# Designing an antibody Fv against an ABM domain-containing protein

Target, from Novispirillum itersonii: MDPVAHAVELSTFRARAGVSPAEIETAYTRIRQEYMPRQPGVIRHDWFCRADGVWVDLLVADSLAAAHQACAGWFDHPATQALMALMEPGSPQMGFWVPGPMPEFLTGG

Starting Fv, numbered sequentially within VH and VL: VH: QVQLVQSGAEVKKPGSSVKVSCKASGYTFTDYMVHWVRQAPGQGLEWMGWIYPGNGHTQYNEKFKGRVTITADKSTSTAYMELSSLRSEDTAVYYCARIPNLHFYWGQGTTVTVSS VL: DIQMTQSPSSLSASVGDRVTITCKASQNGGSAVAWYQQKPGKAPKSLISSPSSRASGVPSRFSGSGSGTDFTLTISSLQPEDFATYFCQQFGLLTTTFGQGTKVEIK

Structure prediction before any mutation:
Amino acid sequence: MDPVAHAVELSTFRARAGVSPAEIETAYTRIRQEYMPRQPGVIRHDWFCRADGVWVDLLVADSLAAAHQACAGWFDHPATQALMALMEPGSPQMGFWVPGPMPEFLTGG
Amino acid sequence: QVQLVQSGAEVKKPGSSVKVSCKASGYTFTDYMVHWVRQAPGQGLEWMGWIYPGNGHTQYNEKFKGRVTITADKSTSTAYMELSSLRSEDTAVYYCARIPNLHFYWGQGTTVTVSS
Amino acid sequence: DIQMTQSPSSLSASVGDRVTITCKASQNGGSAVAWYQQKPGKAPKSLISSPSSRASGVPSRFSGSGSGTDFTLTISSLQPEDFATYFCQQFGLLTTTFGQGTKVEIK
Repeated sequence: MDPVAHAVELSTFRARAGVSPAEIETAYTRIRQEYMPRQPGVIRHDWFCRADGVWVDLLVADSLAAAHQACAGWFDHPATQALMALMEPGSPQMGFWVPGPMPEFLTGG
Repeated sequence: QVQLVQSGAEVKKPGSSVKVSCKASGYTFTDYMVHWVRQAPGQGLEWMGWIYPGNGHTQYNEKFKGRVTITADKSTSTAYMELSSLRSEDTAVYYCARIPNLHFYWGQGTTVTVSS
Repeated sequence: DIQMTQSPSSLSASVGDRVTITCKASQNGGSAVAWYQQKPGKAPKSLISSPSSRASGVPSRFSGSGSGTDFTLTISSLQPEDFATYFCQQFGLLTTTFGQGTKVEIK
């Protein structure tokens, strides 16, 4: 069985003052319905809220190129624009990851 | 099809204000941010801020915070940028734009000249 | 804010040359980078977004590449209409910044 090379894009942000969690959920639901189905290679897209109000946006794709493409198109769609307008300026952070090698100390030498 | 049409050139004195308009057509105005970008003579492009007309939220480049106000009128599909306390360094062409992306949508530019 | 450092600031080239322009971001804002062409007295024209997708009507001789902090615009065979100033732009963290521009001149 070949391991599928996956890529992960993870973003965090805070909502602007006065923006409710329901507004963020509505925006994400729209993205799930209108944007993500048209993105080649996206396996899943999920979002989470931490108790202190930080949102996490997780995108899993079948390649780094697919993750980059989905993120590139993000800035030119009504659903994603709606979400971006709810974010507190200066709060967004993002990163891209690929599967890491297994640490040698876990293999028993 | 998508058009951003800006108001005409302005000549202003130092210390005054200028308000540039940007009328959008050919798309749903409330769906996309409108950005303002300026270009001084012989210089590069400098981002000033954006507004999301759908809810009125804005973000400004810190360089201009306190001097720039960006607004939108949904009923006329028009965005506005007002820059106050003008200085000679504010002489530039001011653009509204629907950026960033593959769809080119820049206004034609508005020349603002600040001179005594 | 993410600073964009574009190089070179100018270059001279002949029709048919391969031209390469680079931009380096001060921090990773994702692949949210675009490239623009501007001719004197005109508004900028979109060429490439994110970082390799060509805008509608842009010839295939224009290509973009890169990820993270390092991005490149390539013109594979320069044409007479390509003599212009080119800008990169990043937009990945809700703010936007432009590189200072690269003027491509006829040799």

All structures and binding effects here were predicted rather than measured, and may be mistaken.

## VH D31H + Y52N

The mutant VH D31H + Y52N ranked far worse than the starting design. Originally, VH D31 had rested against target P78, and VH Y52 had covered target Q81, A82 and A85. The mutant could not be placed reliably, so its contacts were unknown. Asparagine offers little of the broad surface with which a tyrosine covers helical alanines, a plausible cost, although D31H may have contributed. The starting design remained the incumbent.

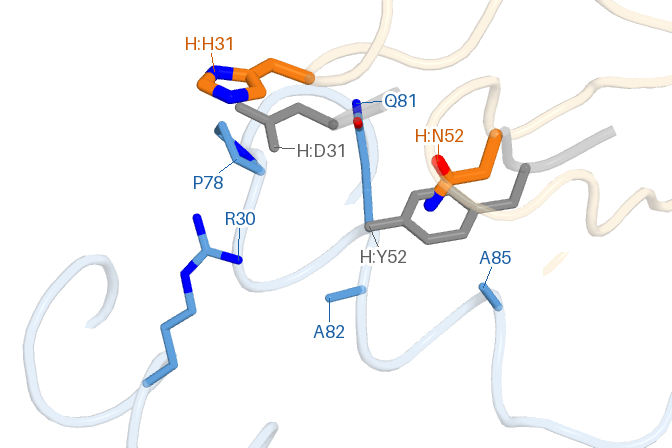
VH D31H + Y52N near target P78, Q81, A82 and A85, with old side chains gray, new ones orange and target residues blue. Only one of the repeated predictions is pictured each time, with dashes for its possible hydrogen bonds; only those that persist from model to model count as bonds in the text.

## VL F91L + L94M

For VL F91L + L94M, predicted affinity was lower. VL L91 still met target F75, but without an aromatic ring. VL M94 kept the leucine's contacts with target M87 and P92 while losing target M84, and VL L93 gained target M94. Poorer filling of this nonpolar patch may have outweighed the gain. Neither change was kept.

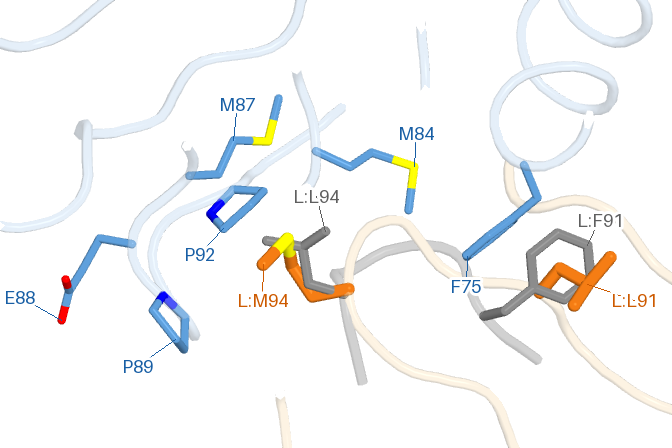
VL F91L + L94M beside target F75, M84, M87 and P92.

## VL G29R + F91L + L93K

VL G29R + F91L + L93K was expected to be a weaker binder. VL K93 traded the leucine's contact with target P92 for a hydrogen bond to target S11 and contact with target M94. VL R29 only skimmed the target, VL L91 stayed on target F75, and VL S50 lost target A72. The hydrogen bond may not have repaid the cost of bringing a charge onto a nonpolar surface, though F91L was also a suspect. The incumbent stood.

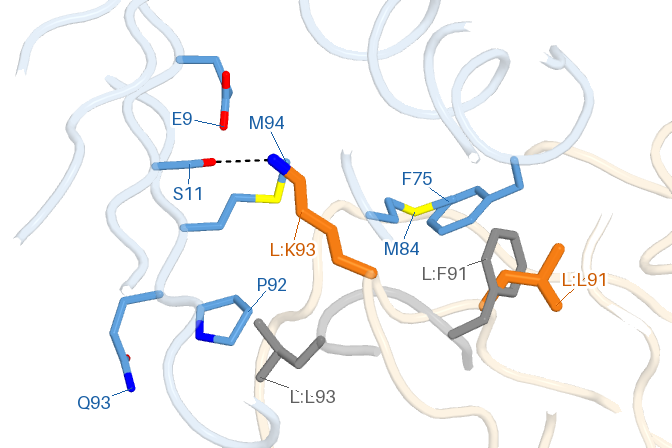
VL F91L + L93K among target S11, F75, P92 and M94.

## VL G29F + L94V

The predicted effect of VL G29F + L94V was negative. VL F29, like the glycine, made only glancing contact. VL V94 retained target M87 but lost target M84 and P92, suggesting that valine was too short to span the patch. Both changes were dropped.

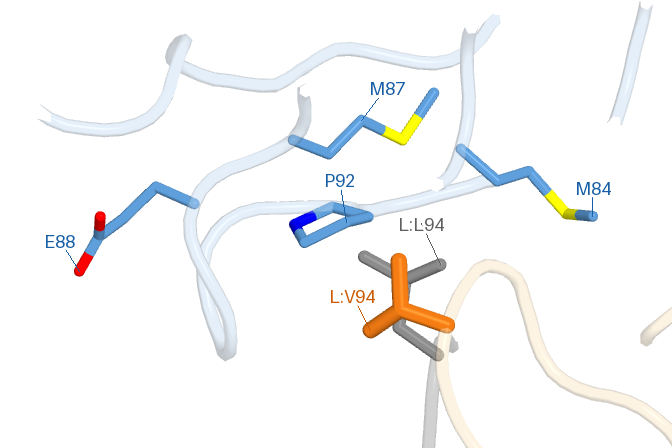
VL L94V near target M84, M87 and P92.

## VH N55T + VL G92E

VH N55T + VL G92E ranked better and became the incumbent. VH N55 had brushed target A85 and L86, whereas the threonine brushed only A85. VL position 92 remained at the fringe of target F75. VL S31 lost its hydrogen bond to target H68, and VL S50 its packing with target A72. These contacts did not explain the improvement.

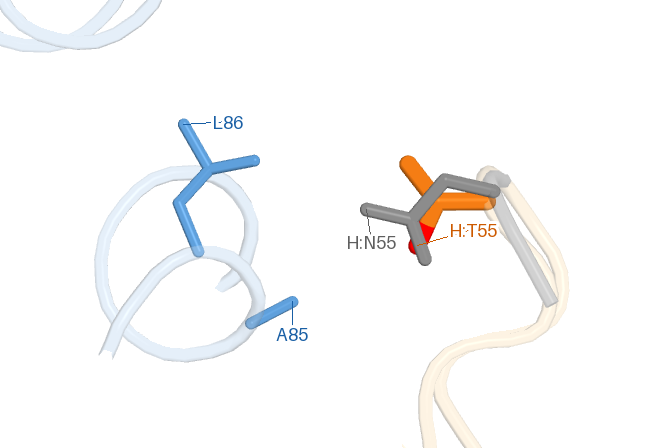
VH N55T beside target A85 and L86.

## VH I99V + P100L + H103S

VH I99V + P100L + H103S, all in CDR-H3, was expected to enhance affinity. VH I99 had merely grazed target F75, but V99 settled against both F75 and D76. The unchanged VH L102 gained packing and a backbone hydrogen bond with target D76. VH position 100 stayed marginal, and 103 had no lasting contact before or after. Removing the proline may have let the loop reseat, although no change was isolated. All three were carried forward.

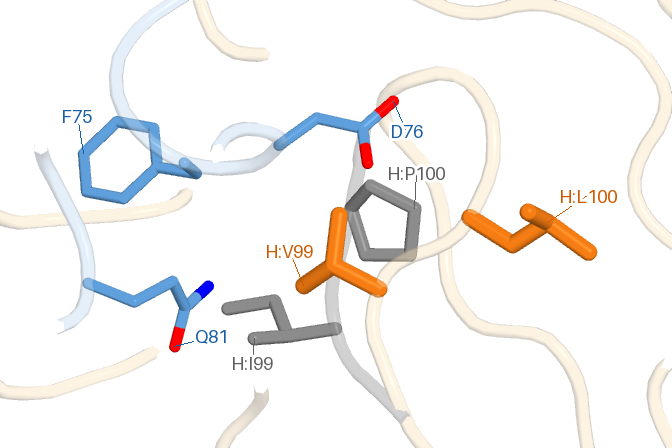
VH I99V + P100L near target F75 and D76.

## VH Y52F + T58D + R98I

Predicted affinity was essentially unchanged by VH Y52F + T58D + R98I. VH F52 covered target Q81, A82 and A85 as tyrosine had, suggesting that the ring mattered more than its hydroxyl. VH D58 preserved the hydrogen bond to target R16, which ran through the backbone. VH R98 was by then only faintly touching target D76, so isoleucine gave up little. The incumbent was retained.

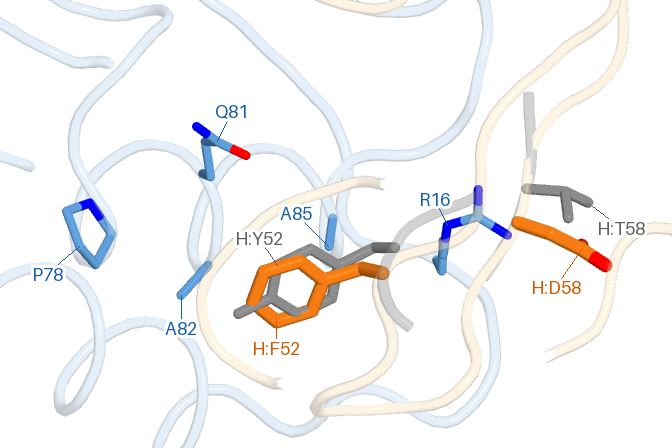
VH Y52F + T58D with target R16, Q81, A82 and A85.

## VH Y32L + V99D + VL L94F

VH Y32L + V99D + VL L94F was expected to be a much weaker binder, and no dependable arrangement of the complex emerged. In the incumbent, VH Y32 met target P78 and Q81, VH V99 met target F75 and D76, and VL L94 met target M84, M87 and P92. A lost ring, repulsion between aspartates or crowding by phenylalanine could each have been responsible. All were discarded.

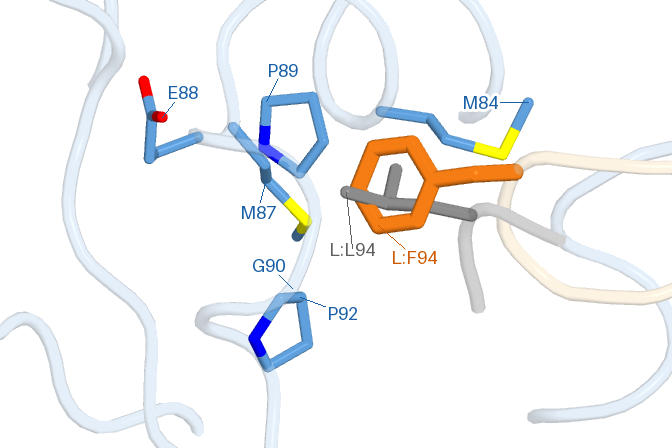
VL L94F near target M84, M87 and P92.

## VH V99I + VL G30S + P51T

VH V99I + VL G30S + P51T ranked about level with the incumbent, which stayed. VH I99 kept target F75 and D76, VL position 30 still skirted target H68 and F96, and VL position 51 had no persistent contact either way. Restoring isoleucine at no apparent cost suggested that valine itself had not driven the earlier CDR-H3 gain.

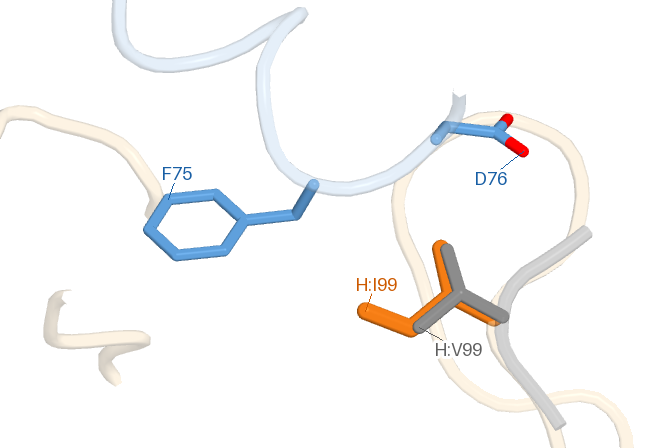
VH V99I against target F75 and D76.

## VH L102R + VL S31N + F91M

With VH L102R + VL S31N + F91M, predicted affinity was higher, and this mutant became the incumbent. Each new residue kept its predecessor's partners: target G73 and D76 for VH R102, target H68 for VL N31, and target F75 for VL M91. The gains appeared elsewhere. VL N28 and framework residue VL S67 formed hydrogen bonds to target H68, and N28 also lay against target F96. A better-seated VL may have helped, but no single change could be credited. An aromatic ring was evidently dispensable at VL position 91.

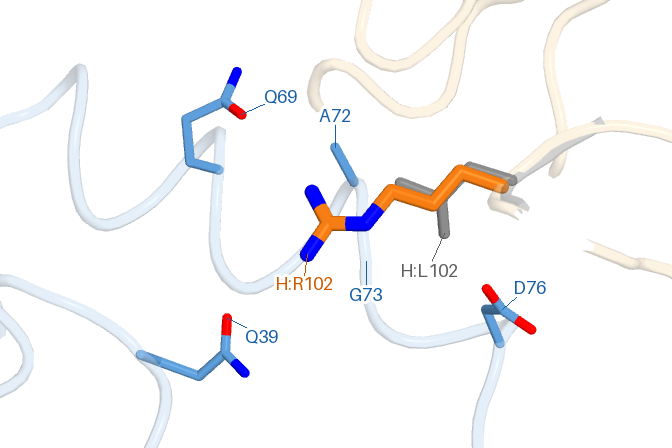
VH L102R near target G73 and D76.

## VL G30S + N31D

The predicted effect of VL G30S + N31D was neutral. VL S30 remained peripheral, while VL D31 added a hydrogen bond to target H68 and VH R102 gained one to target Q69. However, VL N28 and S67 lost their bonds to H68, and N28 left target F96. One polar network seemed to have replaced another, and the incumbent held.

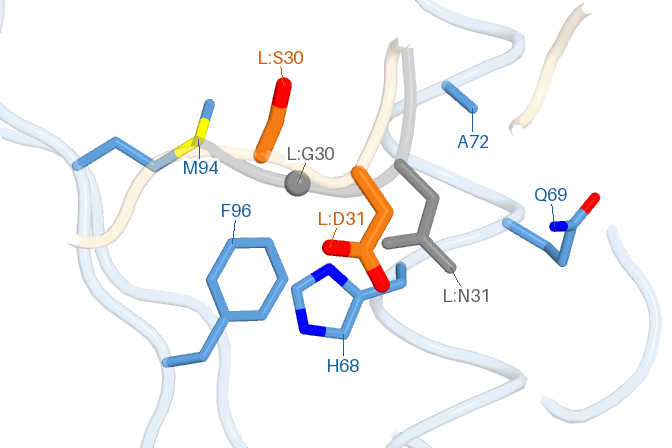
VL G30S + N31D around target H68, Q69 and F96.

## VH T55Y + VL N31H + S50V

VH T55Y + VL N31H + S50V ranked about the same and was not adopted. VH Y55 reached target A82, A85 and L86, where threonine had made no regular contact. VL H31 exchanged target H68 for C71, W74, F75 and M94, while VL V50 lost serine's faint contacts. VH R98 formed a salt bridge with target D76, but the VL N28 and S67 bonds to target H68 disappeared. Gains and losses may have cancelled.

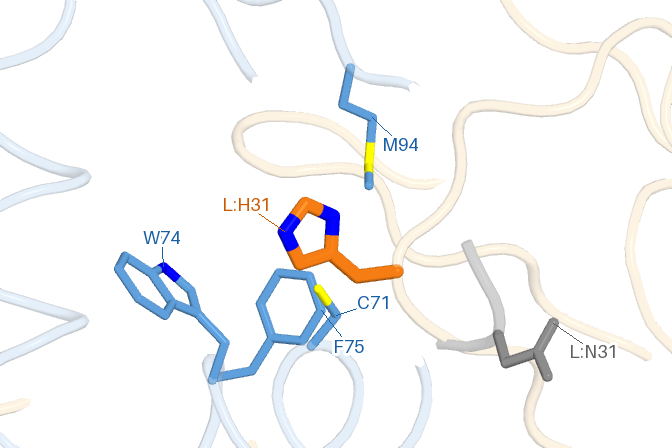
VL N31H near target C71, W74, F75 and M94, with the old binder laid onto the new pose.

## VH Q59I + V99R + VL E92S

VH Q59I + V99R + VL E92S was expected to leave affinity much as it was. VH R99 kept target F75 and D76 and added a salt bridge to the latter. VH I59 still met target P89, and VL S92 stayed marginal. Meanwhile VH Y32 lost target H77 and Q81, and VL L93 shifted from target W74 toward Q93 and M94, possibly offsetting the salt bridge. The incumbent remained.

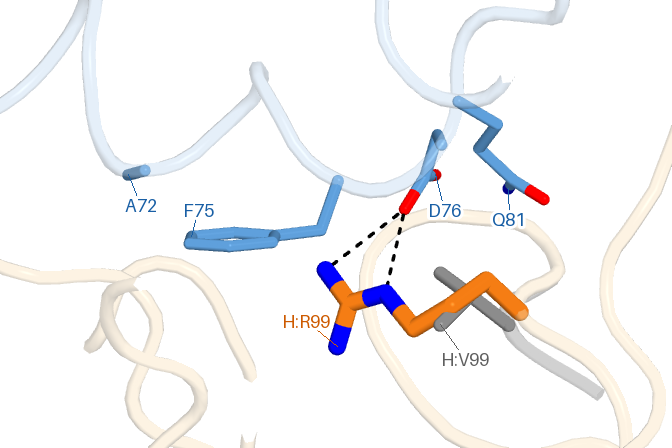
VH V99R beside target F75 and D76.

## VL N28K + E92R

For VL N28K + E92R, predicted affinity scarcely moved, and neither change was kept. VL K28 gave up the asparagine's contacts with target H68 and F96. VL S67 also lost its bond to H68, while VH R102 gained one to target Q69. VL R92 still only brushed target F75. The H68 bonds thus appeared dispensable, and VL position 92 tolerant of either charge.

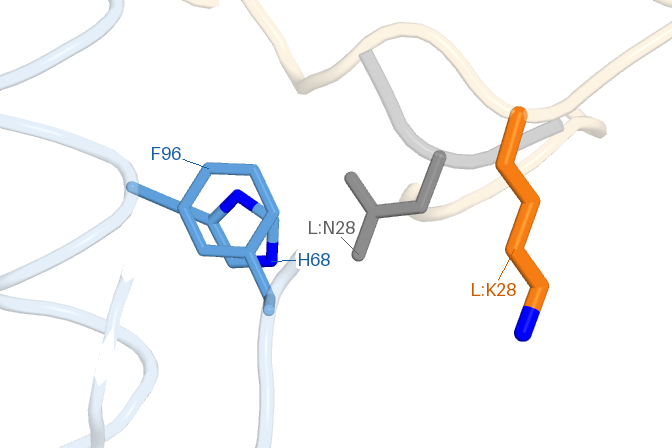
VL N28K near target H68 and F96.

## VH Y32F + VL L94I

VH Y32F + VL L94I was expected to bind about as well as the incumbent and did not replace it. VH F32 kept target H77, P78 and Q81 and added D76. VL I94 preserved target M84, M87 and P92, although neighboring VL L93 traded target W74 and M84 for Q93 and M94. Similar size and chemistry probably made both changes tolerable.

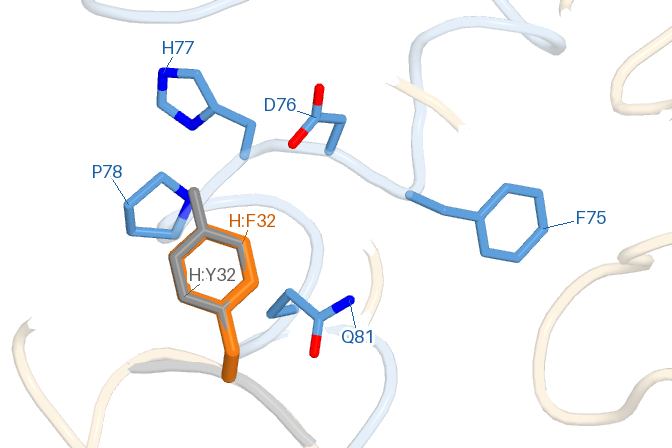
VH Y32F with target D76, H77, P78 and Q81.

## The final design

The best design combined VH N55T + I99V + P100L + L102R + H103S with VL S31N + F91M + G92E. It ranked far better than the start, with a confidently modelled interface.

Final sequence: VH: QVQLVQSGAEVKKPGSSVKVSCKASGYTFTDYMVHWVRQAPGQGLEWMGWIYPGTGHTQYNEKFKGRVTITADKSTSTAYMELSSLRSEDTAVYYCARVLNRSFYWGQGTTVTVSS VL: DIQMTQSPSSLSASVGDRVTITCKASQNGGNAVAWYQQKPGKAPKSLISSPSSRASGVPSRFSGSGSGTDFTLTISSLQPEDFATYFCQQMELLTTTFGQGTKVEIK

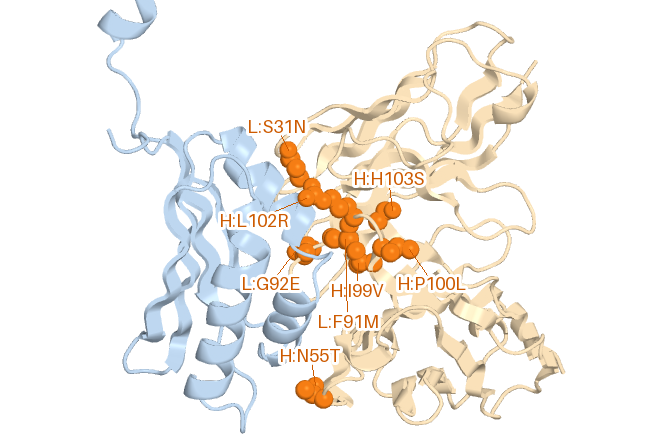
The final complex, with the target pale blue, the binder pale orange and side chains that differ from the start as orange spheres.

## What the predictions favored

The predictions favored aromatic rings at VH positions 32 and 52, covering the target from H77 to A85, with tyrosine or phenylalanine serving alike. They favored leucine or isoleucine at VL 94 against target M84, M87 and P92, with leucine beside it at VL 93. Target F75 accommodated methionine or phenylalanine at VL 91 and valine, isoleucine or arginine at VH 99. Backbone hydrogen bonds ran from VH 101 and 102 to target D76, VH 33 to target Q81, and VH 58 to target R16.

Extra hydrogen bonds or salt bridges did not reliably raise predicted affinity, and the polar contacts around target H68 looked interchangeable. The changes to avoid, each seen only in combination, were ring loss at VH 32 or 52, aspartate at VH 99, leucine at VL 91, lysine at VL 93, and valine, methionine or phenylalanine at VL 94. Histidine at VH 31 and bulky residues at VL 29 likewise appeared only in mutants that ranked worse.